Designing an antibody Fv against a bacterial nucleotidyltransferase domain-containing protein

Target, whose residues carry no prefix: MNSWMQRLVDGARKILPEGYGLYLFGSRAAGGGADSDYDLGVDGPVPLPAGVMTRLEEMGDALPTLAKLDWVDLRRVQAGFREACLRGAVRLG

Starting binder, with heavy (H:) and light (L:) chains each numbered sequentially: VH: QVQLQESGGGLVQPRGSLKLSCAASGFTEPSRRMNWVRQAPGKGLEWVARIQRFKPGVATYYADSVRDRFTISRDDSQSMLYLQMNNLKTEDTGIYYCVRKERKYTFGYWGQGTTLTVSS VL: DIQLTQSPSSLAVSAGEKVTMNCKSSQNVLFPFFNENGLAWYRQKPGQSPKLLIYWDSKRKSGVPDRFTGSGSGTDFTLTISSVQAEDLAVYYCKQLWSDYTFGGGTKLEIK

A model of the two together, with the target as the first chain:
């Protein structure tokens, strides 16, 4: 895990409520190329509390990287899509 | 030069509908996160909605005051952002700004605004 | 929701004077990983859209004159203009980034 990704994981752990996990899915989770976006999934027992996604996005924007980060609350998408994302995902924290 | 230009404001009666547009020009690429912020006459600023491009779709978020009445959308092929406003109330009156979220500067680019008046 | 309370609501000063205006957050807006406050300041000149002055509590946006200084302690934040100029006639807003963007009510600065 590169240094800015470790900072992302550390920061997300401090922002996420207990019971929520952070996942990398999509082409990066499958070993995709360096030019791919980072698809970051958050999954817990219910959708994230109000304001938490904004907090994650602002934390990600402050990281020392030009990488494109796409944040998704997996409890706010269709169950089939959530299941597909998690099937190939790498848990980050 | 980069520019955000809102349009579509006007005078509408309560419970009416109106759709605002925002054209982006001069940017090298569409922002993944775009926002609407409004300002009632003589009042402060209120964040209204944001849309984040997520493959294969979008994620949308709304202030409680507009949830279920307003719909934010985008068309990146035309560099457009939209706000569909339904069941309008007099408290929705104000100037509506299109706002581009930048990585470095949070709300770094604002349009000039378009005015909505909701009055009987 | 996080409330931002700005004070004073308005003030009038002469050109060249120092101005300090305040923004108080109802909650902590500190991002612990970065140890940075998620607080920004905007200036809105009459008839214009808001312009960003200060982000992350104390960082000036490129091109903003150094007479503008932001600072914060706990939930109390200040914007200081060290020597007010006629062009500084505006309403100033603080904004938080911790939980679904909220703006303060504004401080109107008039030049005598």

Every structure and binding outcome here comes from prediction, and none from measurement.

1. Problem: Say we engineer H:Arg103→Tyr and L:Tyr101→Lys into the parent sequence, meaning the best design so far. Gain, loss, or no real change? Solution: A large predicted loss. In CDR-H3, H:Arg103 hydrogen-bonds to the backbone of Gly60, Asp61, Leu63 and Thr65, whereas tyrosine only grazes Leu66. In CDR-L3, L:Tyr101 rests against Thr54 and hydrogen-bonds to Glu58, whereas lysine finds no lasting partner. The pose shifts, L:Leu97 leaves Glu58, and either change could be responsible.

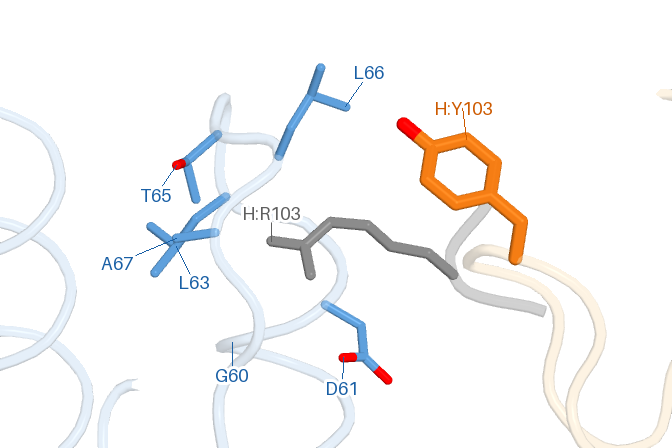
H:Arg103→Tyr near Gly60, Asp61 and Leu66, with the old side chain gray, the new one orange and target residues blue. The close-ups each come from a single predicted structure, whose polar contacts are dashed; the text goes by what most predictions agree on, which may be fewer bonds.

2. Problem: How does a candidate with L:Phe31→Trp and L:Pro32→Ile fare against the parent sequence? Solution: It is predicted to fare far worse. Tryptophan keeps phenylalanine's contacts with Arg55, Glu58 and Met59, but isoleucine loses proline's faint touch on Lys14, and L:Trp98 loses its backbone hydrogen bond to Arg55. The reshaped CDR-L1 may disturb its neighbors.

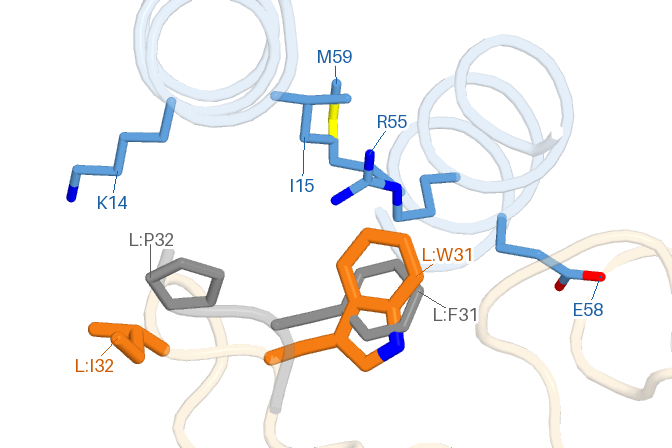
L:Phe31→Trp and L:Pro32→Ile with Lys14, Arg55, Glu58 and Met59.

3. Problem: Do H:Arg33→Lys and L:Phe31→Tyr weaken or strengthen binding? Solution: They greatly weaken predicted binding. No reliable pose emerges, so the new contacts are unknown. Lysine keeps the charge of CDR-H1's salt bridge to Asp61 but has less reach, while tyrosine adds a hydroxyl to the ring beside Met59. Either might matter.

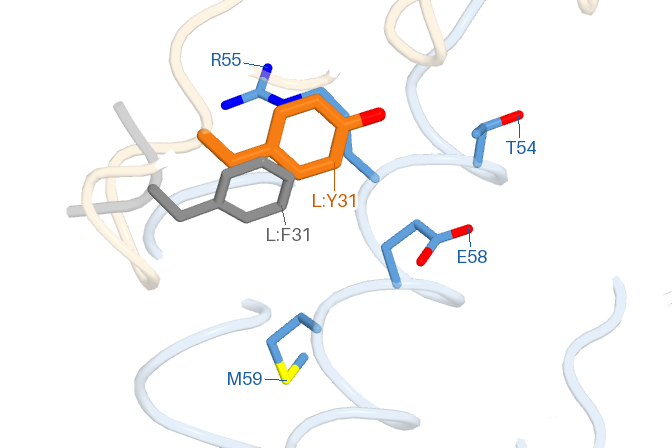
L:Phe31→Tyr near Arg55, Glu58 and Met59.

4. Problem: How would you rate H:Arg50→Val with L:Phe31→Tyr? Solution: Very harmful, by prediction, and again the binder cannot be placed with confidence. H:Arg50, in CDR-H2, hydrogen-bonds to Thr54 and forms a salt bridge with Glu57; valine's side chain can do neither. The accompanying tyrosine remains a suspect too.

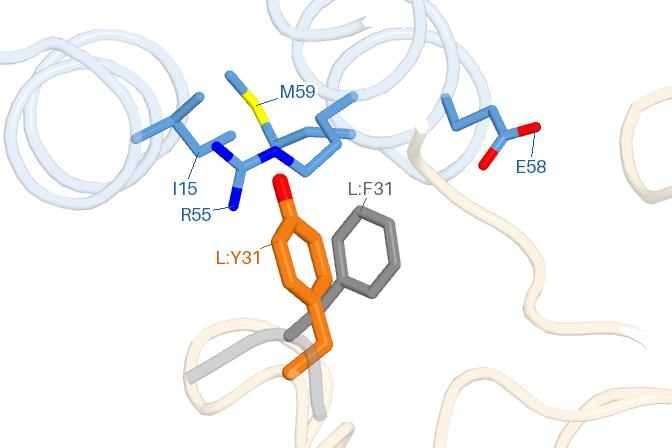
L:Phe31→Tyr with Ile15, Arg55, Glu58 and Met59.

5. Problem: Do H:Arg50→Asn and H:Arg103→Asn represent an improvement? Solution: No, a large predicted regression. Neither asparagine holds a contact. H:Lys101 also loses its salt bridge to Glu58, and L:Asp100 its hydrogen bond to Thr54. Polarity alone seems insufficient without arginine's length and charge, at one site or both.

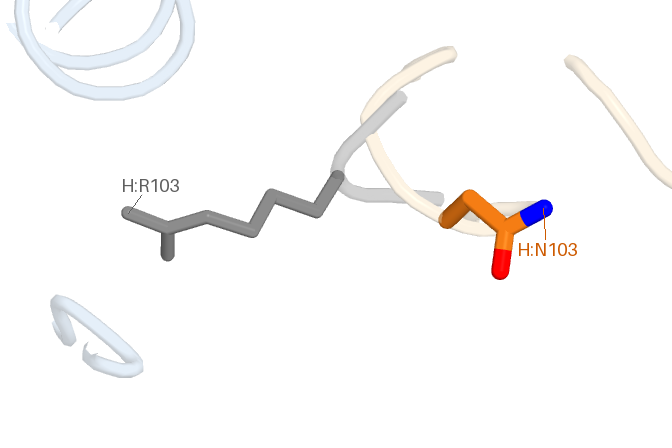
H:Arg103→Asn, with the old binder laid onto the new pose and no target residue close enough to draw.

6. Problem: Say we introduce H:Phe54→Ile and L:Tyr101→His. Gain, loss, or no real change? Solution: A predicted loss. H:Phe54, in CDR-H2, lies against the strand residue Val72, whereas isoleucine merely brushes Trp71, Arg76 and Val77. Histidine does not sustain tyrosine's contacts with Thr54 and Glu58. A new salt bridge from H:Lys55 to Asp39 apparently cannot compensate.

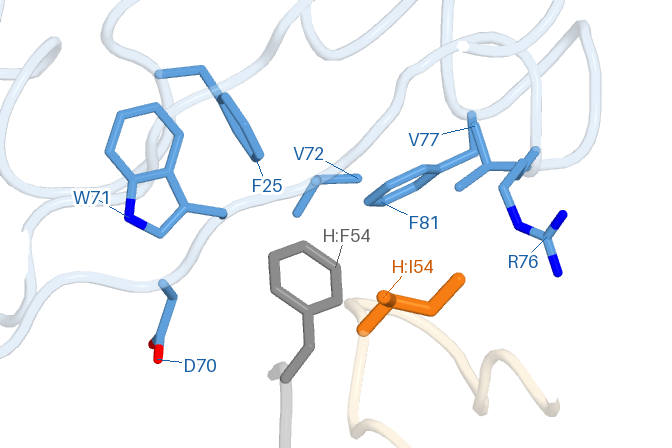
H:Phe54→Ile among Trp71, Val72, Arg76 and Val77.

7. Problem: How does L:Ser99→Leu fare? Solution: Far worse in the prediction, with no dependable pose. This CDR-L3 serine sits just within reach of Ala50, Gly51 and Arg55. A larger side chain may be awkward so close to the target helix.

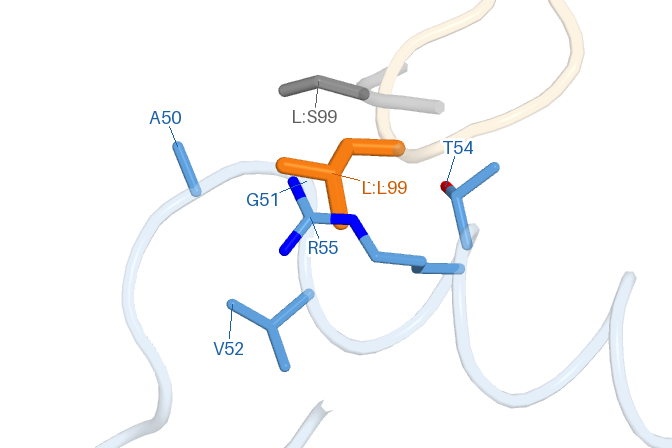
L:Ser99→Leu laid onto the earlier design's pose, near Ala50, Gly51 and Arg55.

8. Problem: Does L:Leu97→Glu weaken or strengthen binding? Solution: It is expected to weaken binding sharply, and no trustworthy pose is found. This CDR-L3 leucine leans on Glu58, so glutamate would probably bring two negative charges together.

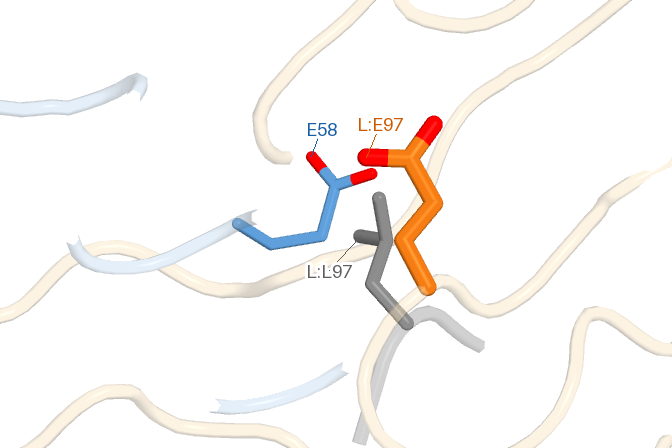
L:Leu97→Glu with Glu58.

9. Problem: How does L:Tyr101→Leu rate as a modification? Solution: Very harmful, as modelled, leaving the pose uncertain. Leucine lacks both the ring that covers Thr54 and the hydroxyl that can bond to Glu58. Since lysine and histidine also fail to hold these contacts, the site probably needs tyrosine's particular shape and hydrogen bonding.

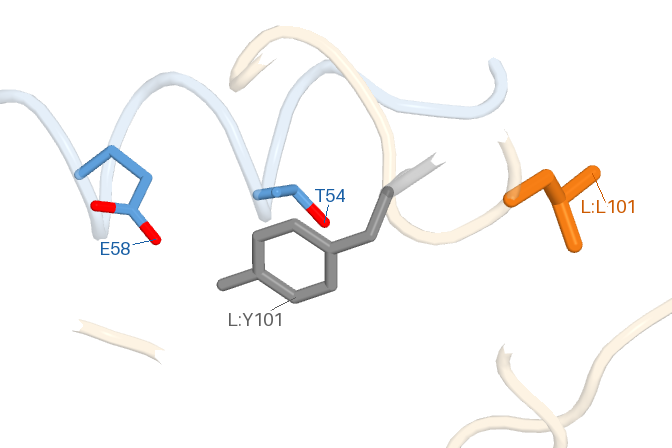
L:Tyr101→Leu laid onto the earlier design's pose, beside Thr54 and Glu58.

10. Problem: Is a candidate with L:Pro32→Glu and L:Trp98→Tyr an improvement? Solution: Yes, a predicted improvement, and it becomes the parent sequence. Tyrosine preserves tryptophan's packing and backbone hydrogen bond with Arg55. Glutamate makes no stable contact, even with Lys14, which proline grazed. The contacts do not explain the gain, and neither change can be credited alone.

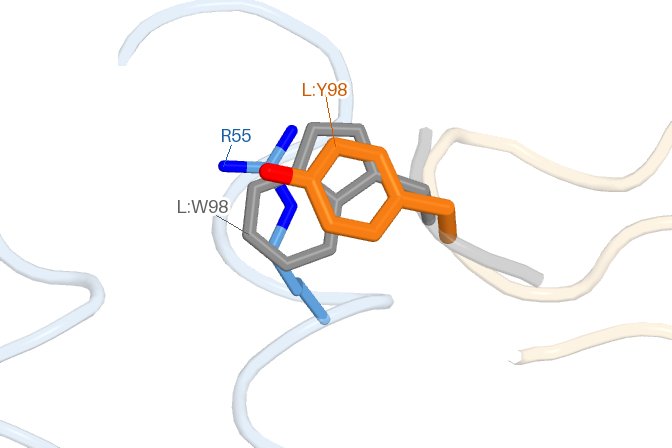
L:Trp98→Tyr beside Arg55.

11. Problem: Say we add H:Arg50→Leu and L:Phe31→Gln. Gain, loss, or no real change? Solution: A large predicted loss, without a credible pose. Leucine cannot supply arginine's bonds to Thr54 and Glu57, and glutamine lacks the flat, nonpolar face that lies across Arg55, Glu58 and Met59. Both are plausible causes.

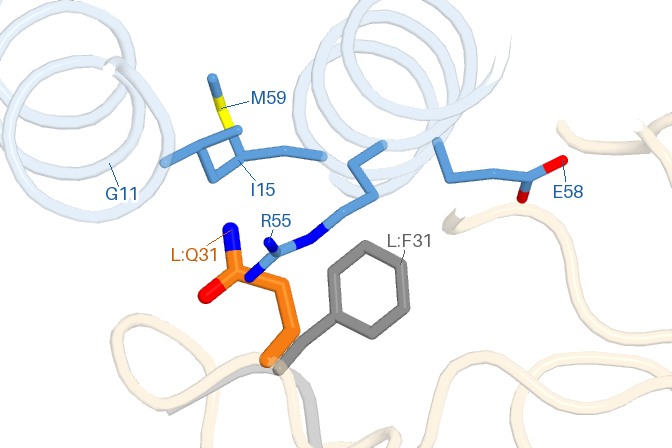
L:Phe31→Gln near Arg55, Glu58 and Met59.

12. Problem: How does L:Ser99→Leu fare in the new parent sequence? Solution: It is predicted to fare worse. This time a pose forms, with leucine pressed against Gly51, where serine only skims the helix. An added contact is not necessarily a useful one.

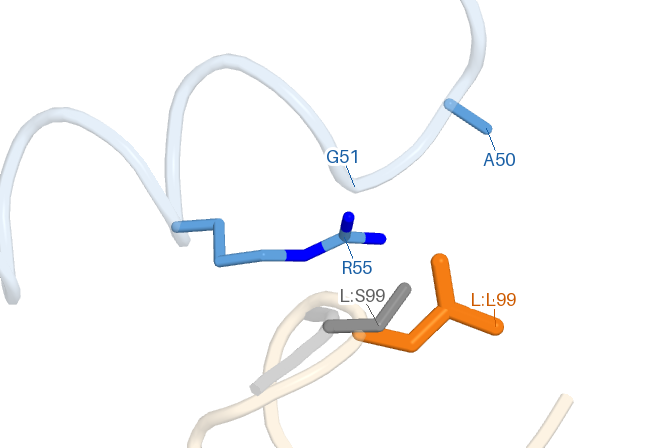
L:Ser99→Leu with Ala50, Gly51 and Arg55.

13. Problem: Does L:Asp100→Gly weaken or strengthen binding? Solution: It strengthens predicted binding and is carried forward. This CDR-L3 aspartate hydrogen-bonds to Thr54, while glycine only brushes Gly51 and Thr54. Elsewhere, H:Tyr61 gains contact with Ala50, and L:Phe33 with Lys14. Removing the side chain may let the binder settle more snugly, outweighing the lost bond.

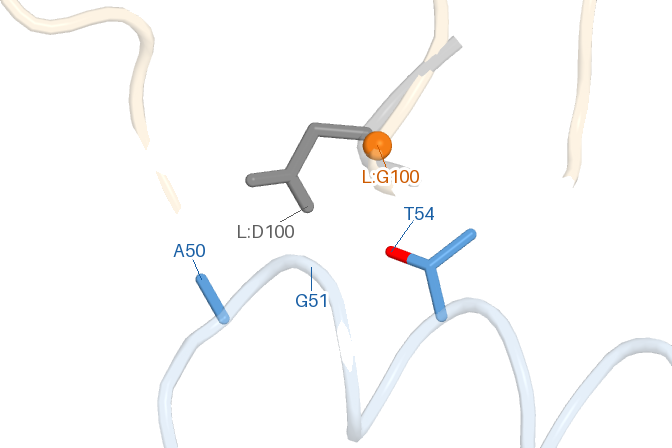
L:Asp100→Gly near Ala50, Gly51 and Thr54.

14. Problem: How would you rate H:Pro56→Leu? Solution: Harmful, according to the prediction. Both residues touch Phe81, and H:Phe54 gains Val77. However, H:Arg50 loses its hydrogen bond to Thr54, H:Arg32 its packing with Lys68, and H:Tyr61 its contact with Met53. Proline's rigidity may hold CDR-H2 in a shape that suits the wider interface.

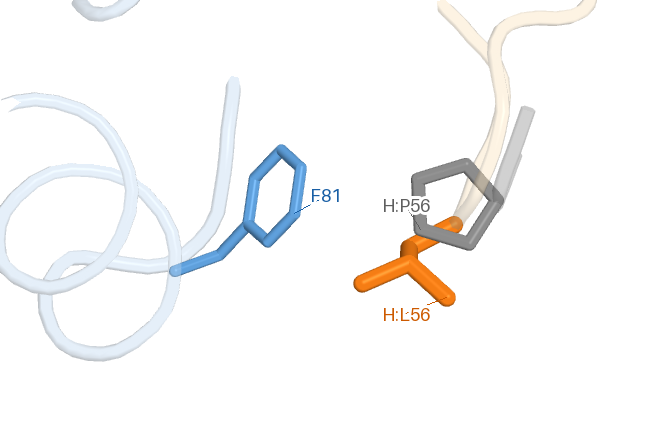
H:Pro56→Leu beside Phe81.

15. Problem: Does L:Ser99→Arg represent an improvement? Solution: No, a predicted regression. Arginine makes only glancing contacts with Ala50, Gly51 and Arg55, little more than serine does, and H:Tyr61 loses Ala50. As with leucine, extra bulk seems to bring no benefit.

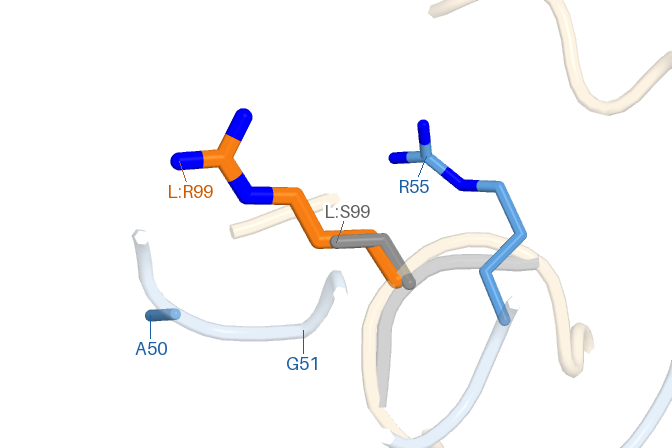
L:Ser99→Arg near Ala50, Gly51 and Arg55.

16. Problem: Say we combine L:Leu97→Tyr and L:Ser99→Leu. Gain, loss, or no real change? Solution: No real change is predicted, so the parent sequence stays. Tyrosine keeps the contact with Glu58, and leucine again meets Gly51. New hydrogen bonds join H:Thr106 to Glu58, and the backbones of L:Gly100 and Gly51. These might offset a cost from leucine, but the tyrosine and the previously adopted glycine could each be helping.

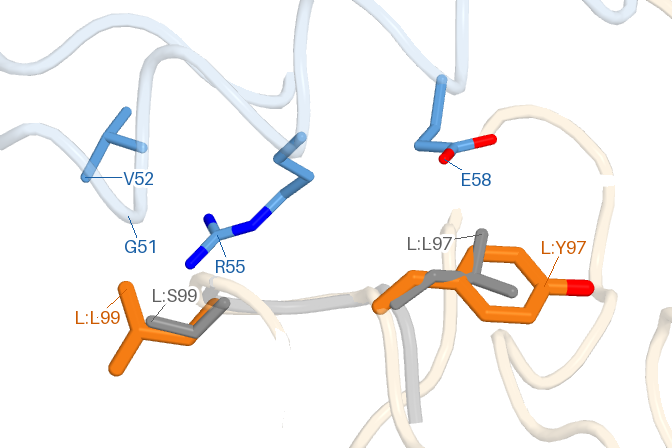
L:Leu97→Tyr and L:Ser99→Leu with Gly51, Arg55 and Glu58.

The best design is candidate 13, carrying L:Pro32→Glu, L:Trp98→Tyr and L:Asp100→Gly. It is predicted to bind far better than the starting binder, with a confidently modelled interface.

Final sequence: VH: QVQLQESGGGLVQPRGSLKLSCAASGFTEPSRRMNWVRQAPGKGLEWVARIQRFKPGVATYYADSVRDRFTISRDDSQSMLYLQMNNLKTEDTGIYYCVRKERKYTFGYWGQGTTLTVSS VL: DIQLTQSPSSLAVSAGEKVTMNCKSSQNVLFEFFNENGLAWYRQKPGQSPKLLIYWDSKRKSGVPDRFTGSGSGTDFTLTISSVQAEDLAVYYCKQLYSGYTFGGGTKLEIK

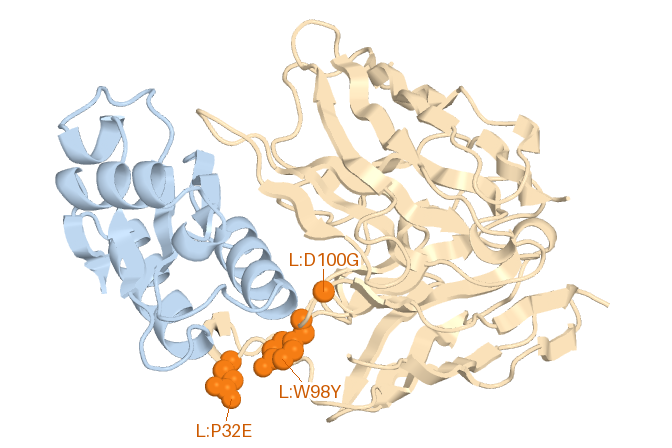
The whole final complex, with the target pale blue, the binder pale orange and side chains that differ from the start as orange spheres.

The predictions favor a binder that meets the target's acidic helix residues Glu57, Glu58 and Asp61 with long, positive side chains: H:Arg33, H:Arg50, H:Lys101 and H:Arg103, the last also bonding to the target's backbone. Along the same helix they favor L:Phe31 over Arg55 and Met59, an uncharged L:Leu97 beside Glu58, L:Tyr98 against Arg55, and L:Tyr101 between Thr54 and Glu58. On another patch, H:Phe54 and H:Pro56 provide nonpolar cover for Val72 and Phe81. Support for the arginines, phenylalanines and L:Tyr98 comes from contacts and paired changes, so their individual worth is uncertain, and H:Lys101 is never varied.

Near Gly51, the predictions favor small residues, with glycine at L:100 and serine at L:99. They disfavor negative charge at L:97, leucine in place of L:Tyr101 or H:Pro56, and added bulk at L:99 on its own.